# A minibinder against the helix and strand edge of a Coa1 family protein

The surface covered by the binder consists of a long, largely nonpolar helix near the N terminus of the target, together with a neighbouring loop and strand. The target is a cytochrome c oxidase assembly factor Coa1 family protein from *Undibacterium*, possibly a single domain of it, and the binder has 66 residues. All structures and binding outcomes here are computed, with no experimental measurement behind them.

Target sequence: MHKRIVKWSLLIVVITLGTYFTGYFYSSTSEAFEVAKDFVFRSTIAQKELGEITEFKLAPFGYELESVGDQGSAEFECKIIGKARSGKVYITLKKKSSVWQVIHAKLEVDQFEFQLIEAHKKTKESSIGSRGAD

Starting binder: PPPSSFPARLFRIFFELILAVAAGEGEEYAERAYREMLAAGPSGPDVPKLRSLEIILRLMRAERNQ

Predicted complex (target, then binder):
């Protein structure tokens, strides 16, 4: 019966799995991921909502990473576990002049969403009387 | 619209390749996919994806030429 089709299908599946694991480990050990991890571990919002963070893992299907020369972009979905609660974090990074920076980060806990980046990068002036908020 | 992450694109391409093999069009699909990916200028995890597709294409060409 379909011996040739079975042979090619098996070969393709094996190669696909190998490619997936290579891509996952590449992404999870990348500089972009380390920057993302450091940002989330330093986030006072994440610590407030989850407690002390004990685990931060890249989701199996939640990663995108591109790097061309001194520019690039990355998107990570990570499971995050704190002492109090667990959630997901969605992180977007850009590489400019060979330096990765987090440009967007959203924490999702239960049914609630929390932005981890202040809106300071907006070019609008802060309201009169505000300090450190803008 | 759902985001097109690297693993999702990886499994989609190789699933479609399996379907193409079943339809007798495996080499044609593999060659097209390889050329499109090469033209896009792969980086990061797309590099091992391109190499895997190249390996598969080379094996298919070798079998055809037997």

The binder's first and third helices lie along the target helix, while its loops reach the strand. Mutations always refer to the binder. Each design is made from, and compared with, the working design, meaning the best obtained up to that point.

## Along the target helix

The I18Y/L59M/M60A change is predicted to hurt binding severely. In the starting binder, I18 rests against target S9 and I12, while L59 and M60 both meet target W8. The mutant yields no reliable complex. A bulkier ring at 18 and less cover for the tryptophan are both plausible liabilities, but their effects cannot be separated.

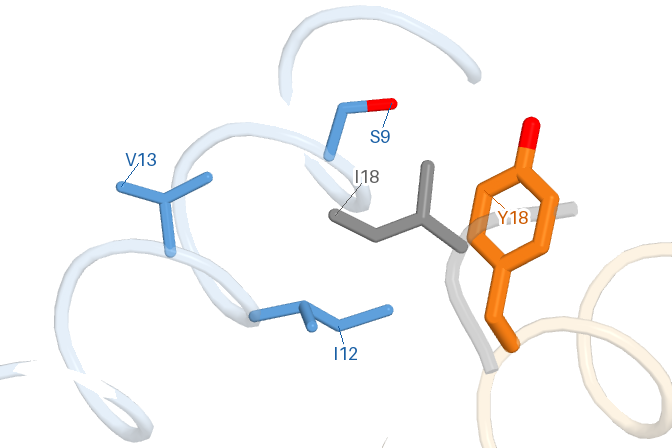
I18Y beside target S9, I12 and V13, with the old side chain in gray, the new one in orange and target residues in blue. Here and below, any dashes link polar atoms that lie close in one sampled model; the text follows the consensus of the predictions, so the two can differ.

Introduced into the starting binder, S4P/S5T/I18R is a large predicted improvement. P4, like the serine before it, only grazes target E64, and T5 retains the hydrogen bond to the backbone of target F61. R18 keeps the contacts with target S9 and I12 and extends to V13. Proline may stiffen the N-terminal loop, and arginine's long aliphatic stem suits a nonpolar surface, but no single mutation can be credited. This becomes the working design.

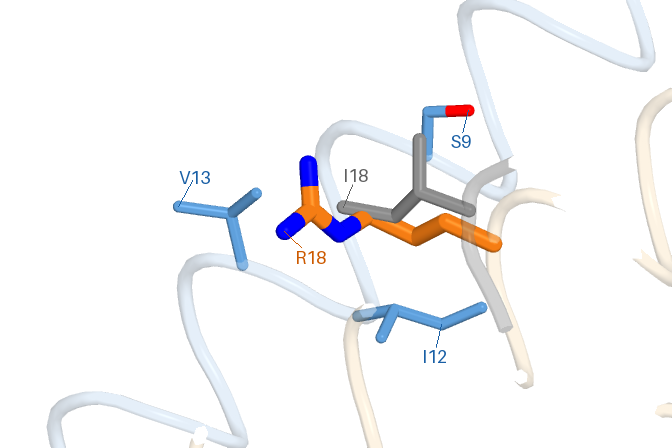
I18R with target S9, I12 and V13.

The binder bearing K49A is predicted to perform like the working design. Lysine and alanine both sit at the fringe of target T19, so the long, charged side chain apparently contributes little. The mutation is not retained.

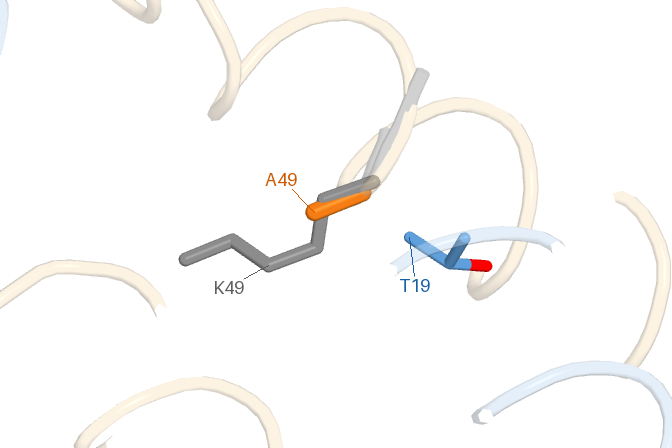
K49A near target T19.

With F15Y/K49A/S52G, the binder is expected to bind less strongly. S52 hydrogen-bonds to target T19 and lies against it, whereas G52 merely brushes target I15. A new contact between binder I56 and target I12 does not compensate. Since K49A is neutral alone and neither residue at 15 engages the target steadily, S52G is the likeliest cause: it removes a hydroxyl and may loosen the helix. An effect of F15Y on the fold remains possible.

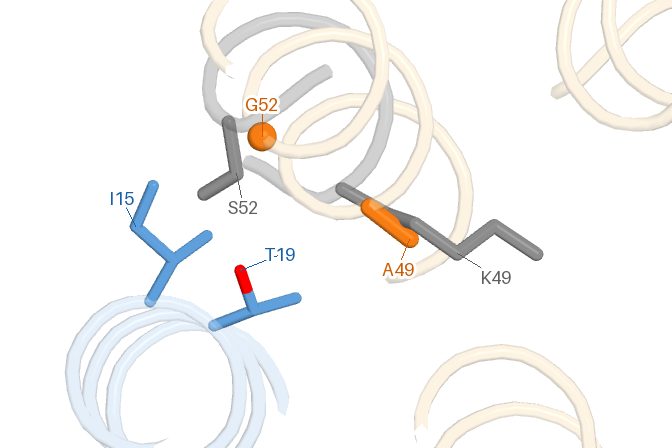
S52G and K49A with target I15 and T19.

## The binder's third helix and the loop before it

The R51A change greatly weakens predicted binding. Neither arginine nor alanine makes a lasting contact with the target. Elsewhere, binder F6 loses its backbone hydrogen bond with target Y63, and binder D46 moves away from the like charge of target E64. These changes do not readily explain so large an effect; R51 may instead support the binder's own structure.

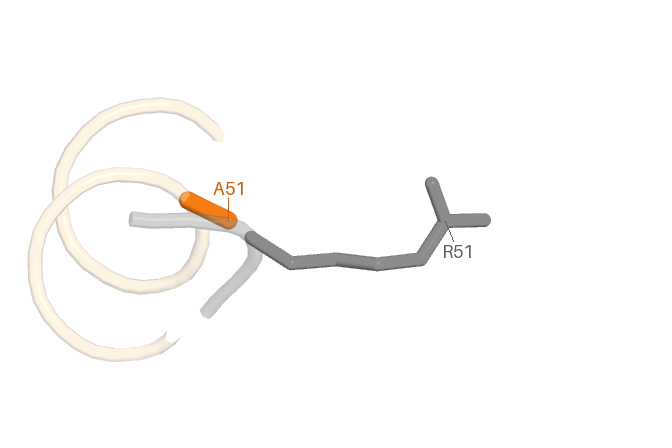
R51A, with no target residue near enough to be drawn.

G44A is a major setback for modelled binding. The loop glycine lies just within reach of target Y26 and L65, and alanine also skims S67. Binder S43 and P45 gain contact with target E66, but S43 loses its hydrogen bond to the S67 backbone, P45 leaves target G23, and R18 leaves target S9. Even a methyl group seems to displace this loop, perhaps through crowding or by disfavoring a backbone conformation open to glycine.

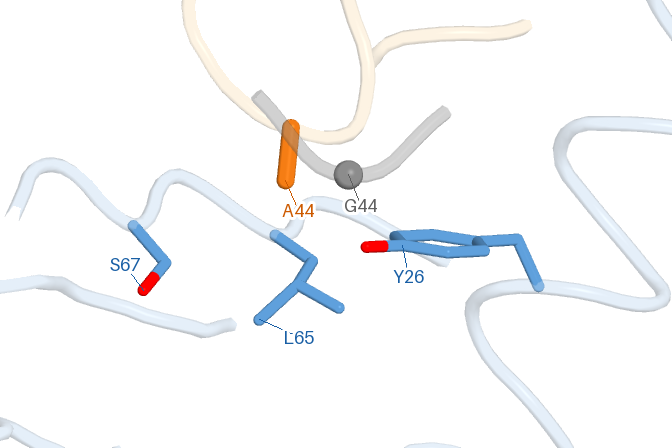
G44A with target Y26, L65 and S67.

The binder bearing S43F/L59M/E63M is predicted to fall far short of the working design. No dependable complex is obtained. Phenylalanine lacks the hydroxyl with which S43 presumably binds the backbone of target S67. Methionine cannot reproduce the salt bridges or the hydrogen bond to target W8 that E63 makes in the starting binder, and L59M alters another W8 contact. Any of these could contribute.

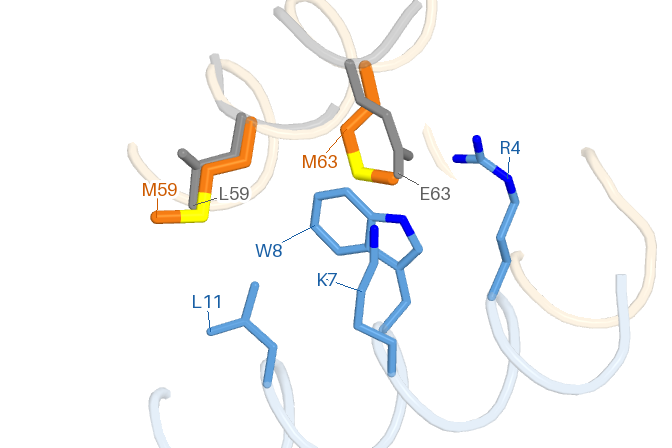
E63M and L59M, laid onto the earlier pose, with target R4, K7, W8 and L11.

## The strand edge and the far end of the helix

If the binder is mutated by P7I/R18W/L59E, it is expected to bind much less strongly. P7 fits among target Y20, F61 and Y63, and isoleucine keeps only Y20 and F61. W18 gains a hydrogen bond to target S9 but gives up V13, while E59 puts a charge against target W8. Binder T5 and F6 also lose their hydrogen bonds to target F61 and Y63. Replacing proline may upset this neighbouring segment, although the other mutations could share the blame.

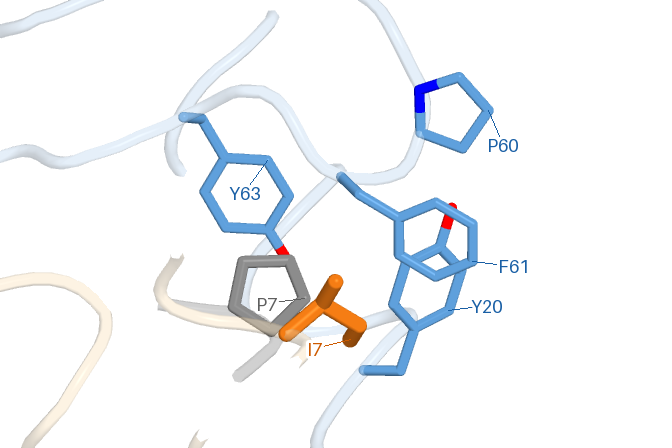
P7I with target Y20, P60, F61 and Y63.

The T5V change is predicted to hurt binding badly. Valine has nearly the shape of threonine but no hydroxyl, and the hydrogen bond to the backbone of target F61 disappears. V5 settles instead against target G62, Y63 and E75 to E77, bonding to E77 through its backbone. Binder F6 loses its hydrogen bonds to target Y63 and E64, and P7 leaves target Y20. The hydroxyl therefore appears to hold this segment in register with the strand.

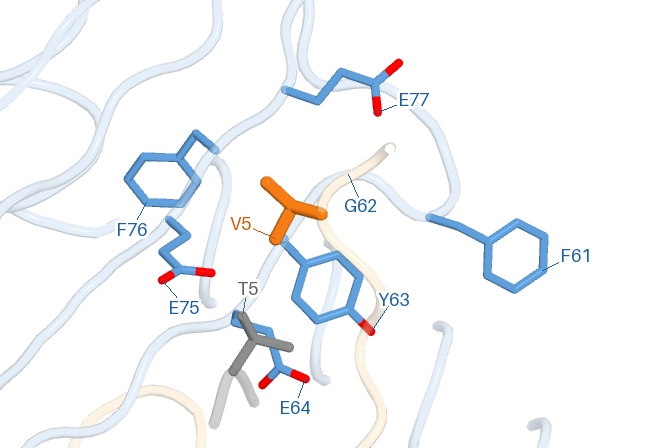
T5V, with the old binder laid onto the new pose, among target F61 to E64 and E75 to E77.

Introduced together, S43K/G44Y/L59Q are a large setback for predicted binding. The complex can no longer be placed with confidence. Lysine replaces the serine bonded to target S67, glutamine brings a polar group to target W8, and tyrosine occupies a position where even alanine is poorly tolerated. G44Y might suffice to explain the result, but it is not tested alone.

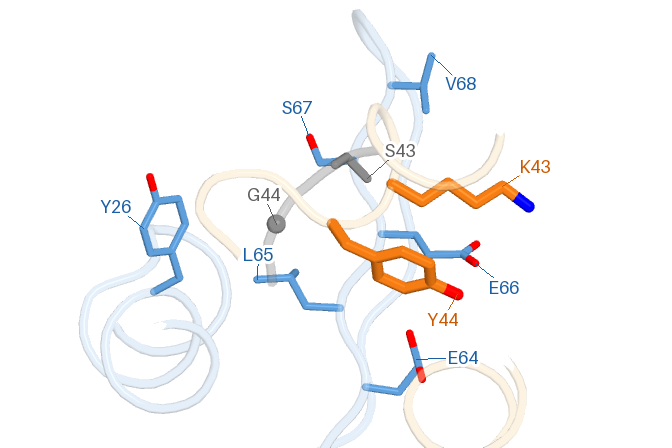
S43K and G44Y, laid onto the earlier pose, with target Y26 and E64 to V68.

## The patch at target Y26 and other sites along the helix and strand

The binder bearing P48F is predicted to outperform the working design. Proline contacts target T22 and Y26, and phenylalanine keeps both while adding G23. Binder F11 also gains contact with target L17. A glycine leaves a shallow hollow on a helix surface, which a flat, nonpolar ring is probably well suited to cover. P48F joins S4P/S5T/I18R in the working design.

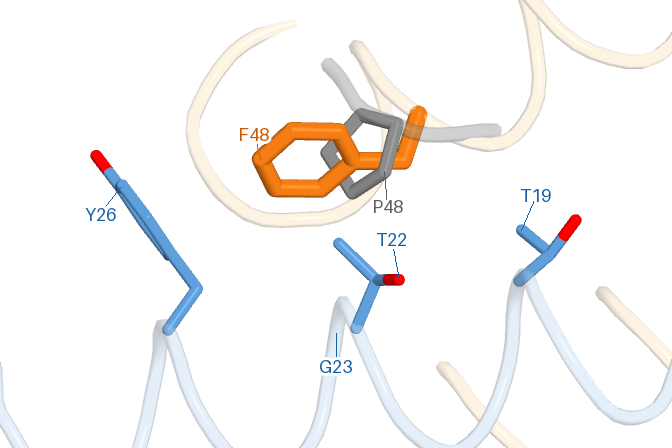
P48F with target T19, T22, G23 and Y26.

With P4V/F6T/V21N, the binder is expected to bind far more weakly. V4 moves onto the target patch that valine occupies in T5V. Where F6 lies against target Y63 and bonds to Y63 and E64 through its backbone, T6 only grazes F61. N21 largely gives up valine's contact with target W8, and binder P7 leaves target Y20 and Y63. The N-terminal segment seems to slip again, though no mutation is isolated as the cause.

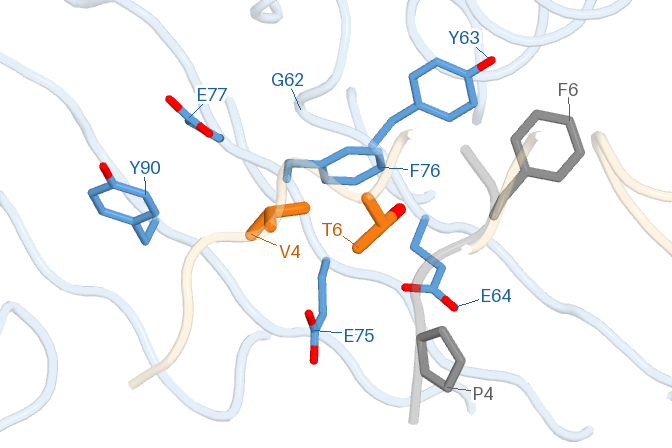
P4V and F6T, with the old binder laid onto the new pose, near target G62 to E64, E75 to E77 and Y90.

The F48Q change sharply reduces predicted binding. The ring covering target T22, G23 and Y26 gives way to a flexible amide, and no credible complex emerges. This patch probably offers too little hydrogen bonding to repay the burial of a polar group.

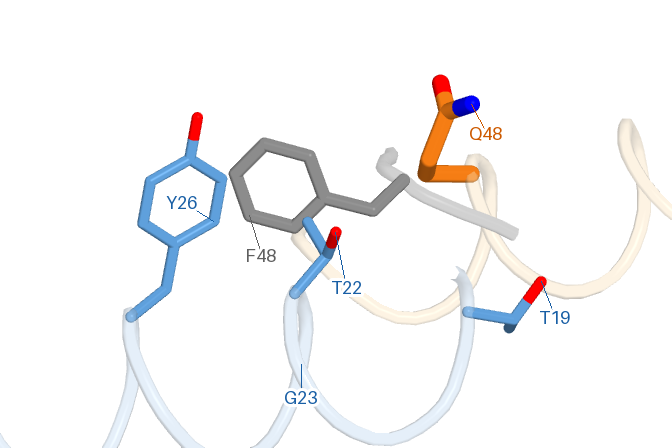
F48Q with target T19, T22, G23 and Y26.

In this binder, R18T is a neutral change for predicted binding. Threonine only skims target S9 and I12 and does not reach V13. The backbone bond between binder F6 and target Y63 and the contact of binder F11 with target L17 also lapse, with no evident cost. Arginine is thus dispensable here, which cautions against crediting it with the gain from S4P/S5T/I18R. The working design keeps R18.

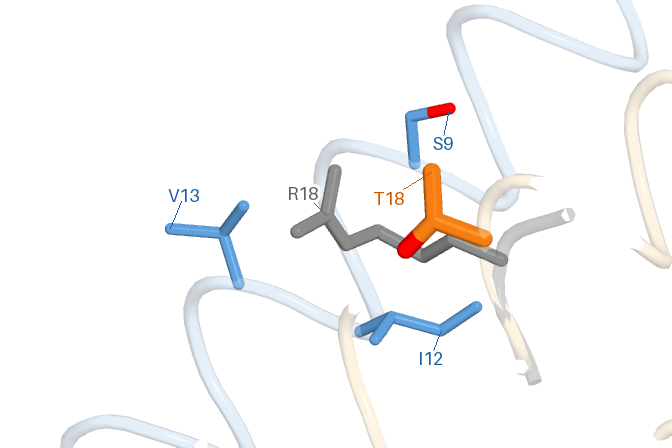
R18T with target S9, I12 and V13.

The binder bearing F48D is predicted to underperform the working design by a wide margin. Aspartate reaches target T22 but neither G23 nor Y26, and binder P45 also loses G23. A short, charged side chain is costly to remove from water and covers little surface, which supports a preference for nonpolar residues here.

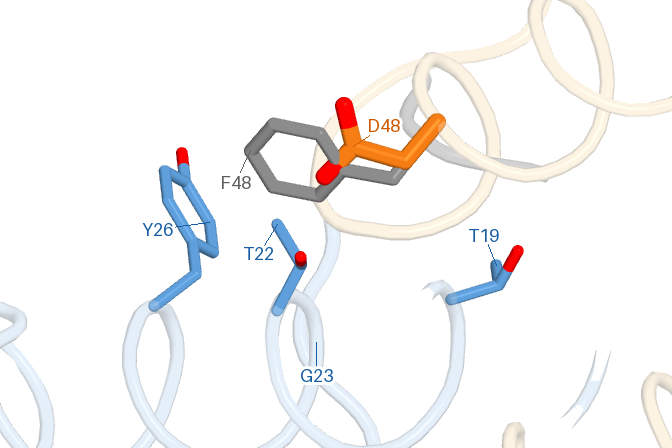
F48D with target T19, T22, G23 and Y26.

If mutated by R18L/A22V/F48Y, the binder is expected to bind less strongly. L18 retains target S9 and I12 but not V13, and V22 stays as marginal to target I5 as alanine is. Y48 meets target T22 and Y26 but loses G23. Given the tolerance for threonine at 18, the added hydroxyl at 48 is a reasonable suspect, although its effect is not isolated.

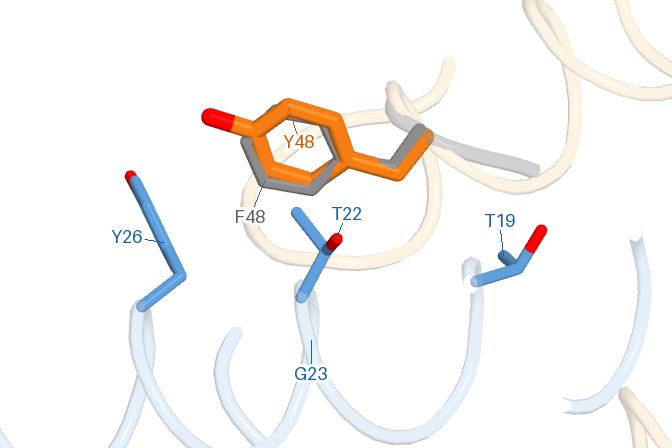
F48Y with target T19, T22, G23 and Y26.

## The N-terminal loop and the region of target T19

The T5I/R18A/L59I change is predicted to hurt binding greatly. I59 still meets target W8, but A18 has no stable contact, and I5 exchanges the hydrogen bond to target F61 for the patch around G62 and E75 to E77. The binder shifts: F6 leaves target Y63 and E64 for F61, and R9 forms a salt bridge with target E66. The resemblance to T5V points to the missing hydroxyl, without excluding the other mutations.

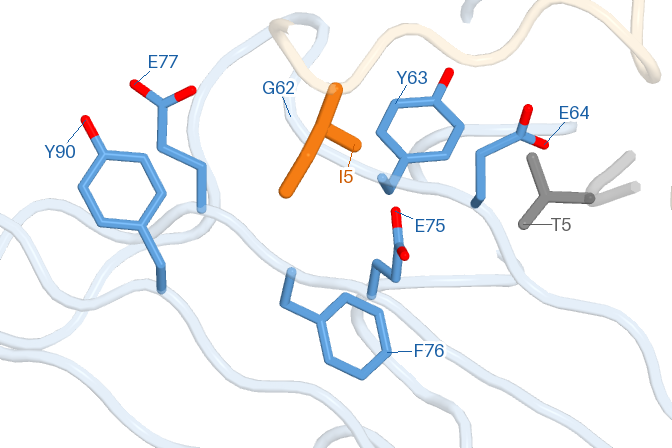
T5I, with the old binder laid onto the new pose, near target G62 to E64, E75 to E77 and Y90.

P7V/D46L/L59D is a severe setback for computed binding. No trustworthy arrangement of the two chains is found. Removing D46 should relieve repulsion from target E64, but any benefit is hidden. The same design replaces the proline among target Y20, F61 and Y63 and puts a charge at the site facing target W8.

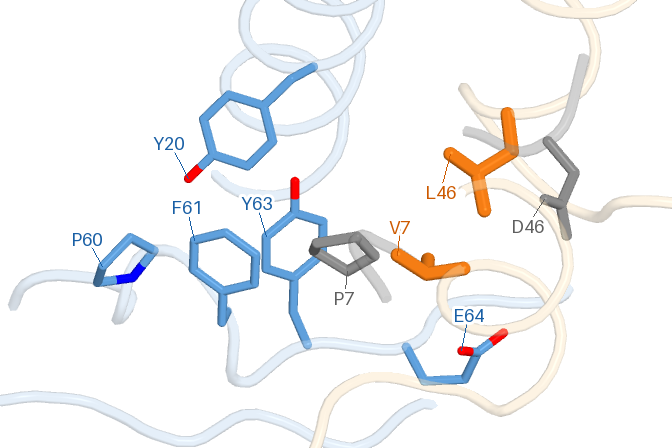
P7V and D46L, laid onto the earlier pose, with target Y20, P60, F61, Y63 and E64.

The binder bearing S52R is predicted to perform far worse than the working design. Serine hydrogen-bonds to target T19, whereas the arginine mutant gives no reliable complex. The helices probably lie too close here to admit a long, charged residue. Together with the design containing S52G, this suggests a need for a small polar side chain.

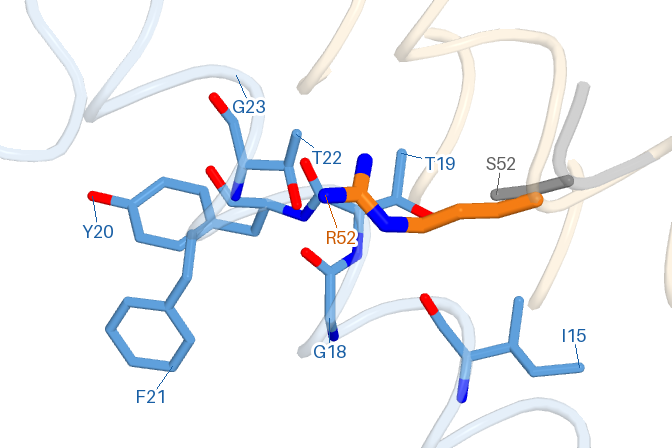
S52R, laid onto the earlier pose, with target I15 and G18 to G23.

## Requirements of the target surface

The best design overall carries S4P/S5T/I18R/P48F. Its interface is modelled with confidence, and its predicted binding is far better than that of the starting binder.

Final binder: PPPPTFPARLFRIFFELRLAVAAGEGEEYAERAYREMLAAGPSGPDVFKLRSLEIILRLMRAERNQ

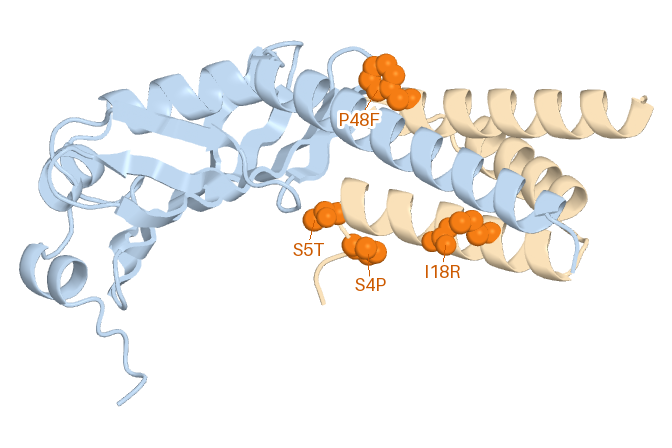
The final complex, with the target in pale blue, the binder in pale orange and side chains that differ from the start as orange spheres.

The predictions favor a nonpolar face along the target helix, held by precisely placed hydrogen bonds. Binder L10, F11, F14, L17 and I56 cover the stretch from target I12 to Y20, though none is varied here. Binder V21, L59 and M60 surround target W8, and E63 bonds to it while pairing with target R4; changes to this group occur only in combinations, all unfavorable. At target T22, G23 and Y26, phenylalanine is the preferred residue for binder position 48, and glutamine and aspartate are strongly disfavored.

At the strand edge, the models favor a hydroxyl at binder position 5 for the backbone of target F61, followed by F6 and P7 against target Y63. They also favor glycine at 44, beside the S43 bond to target S67, a small polar residue at 52 facing target T19, and retention of R51 despite its lack of steady target contact. Positions 18 and 49 allow some latitude, accepting threonine and alanine respectively. The main things to avoid, on these predictions, are a nonpolar residue at 5, added bulk at 44 or 52, and polar or charged groups at 48.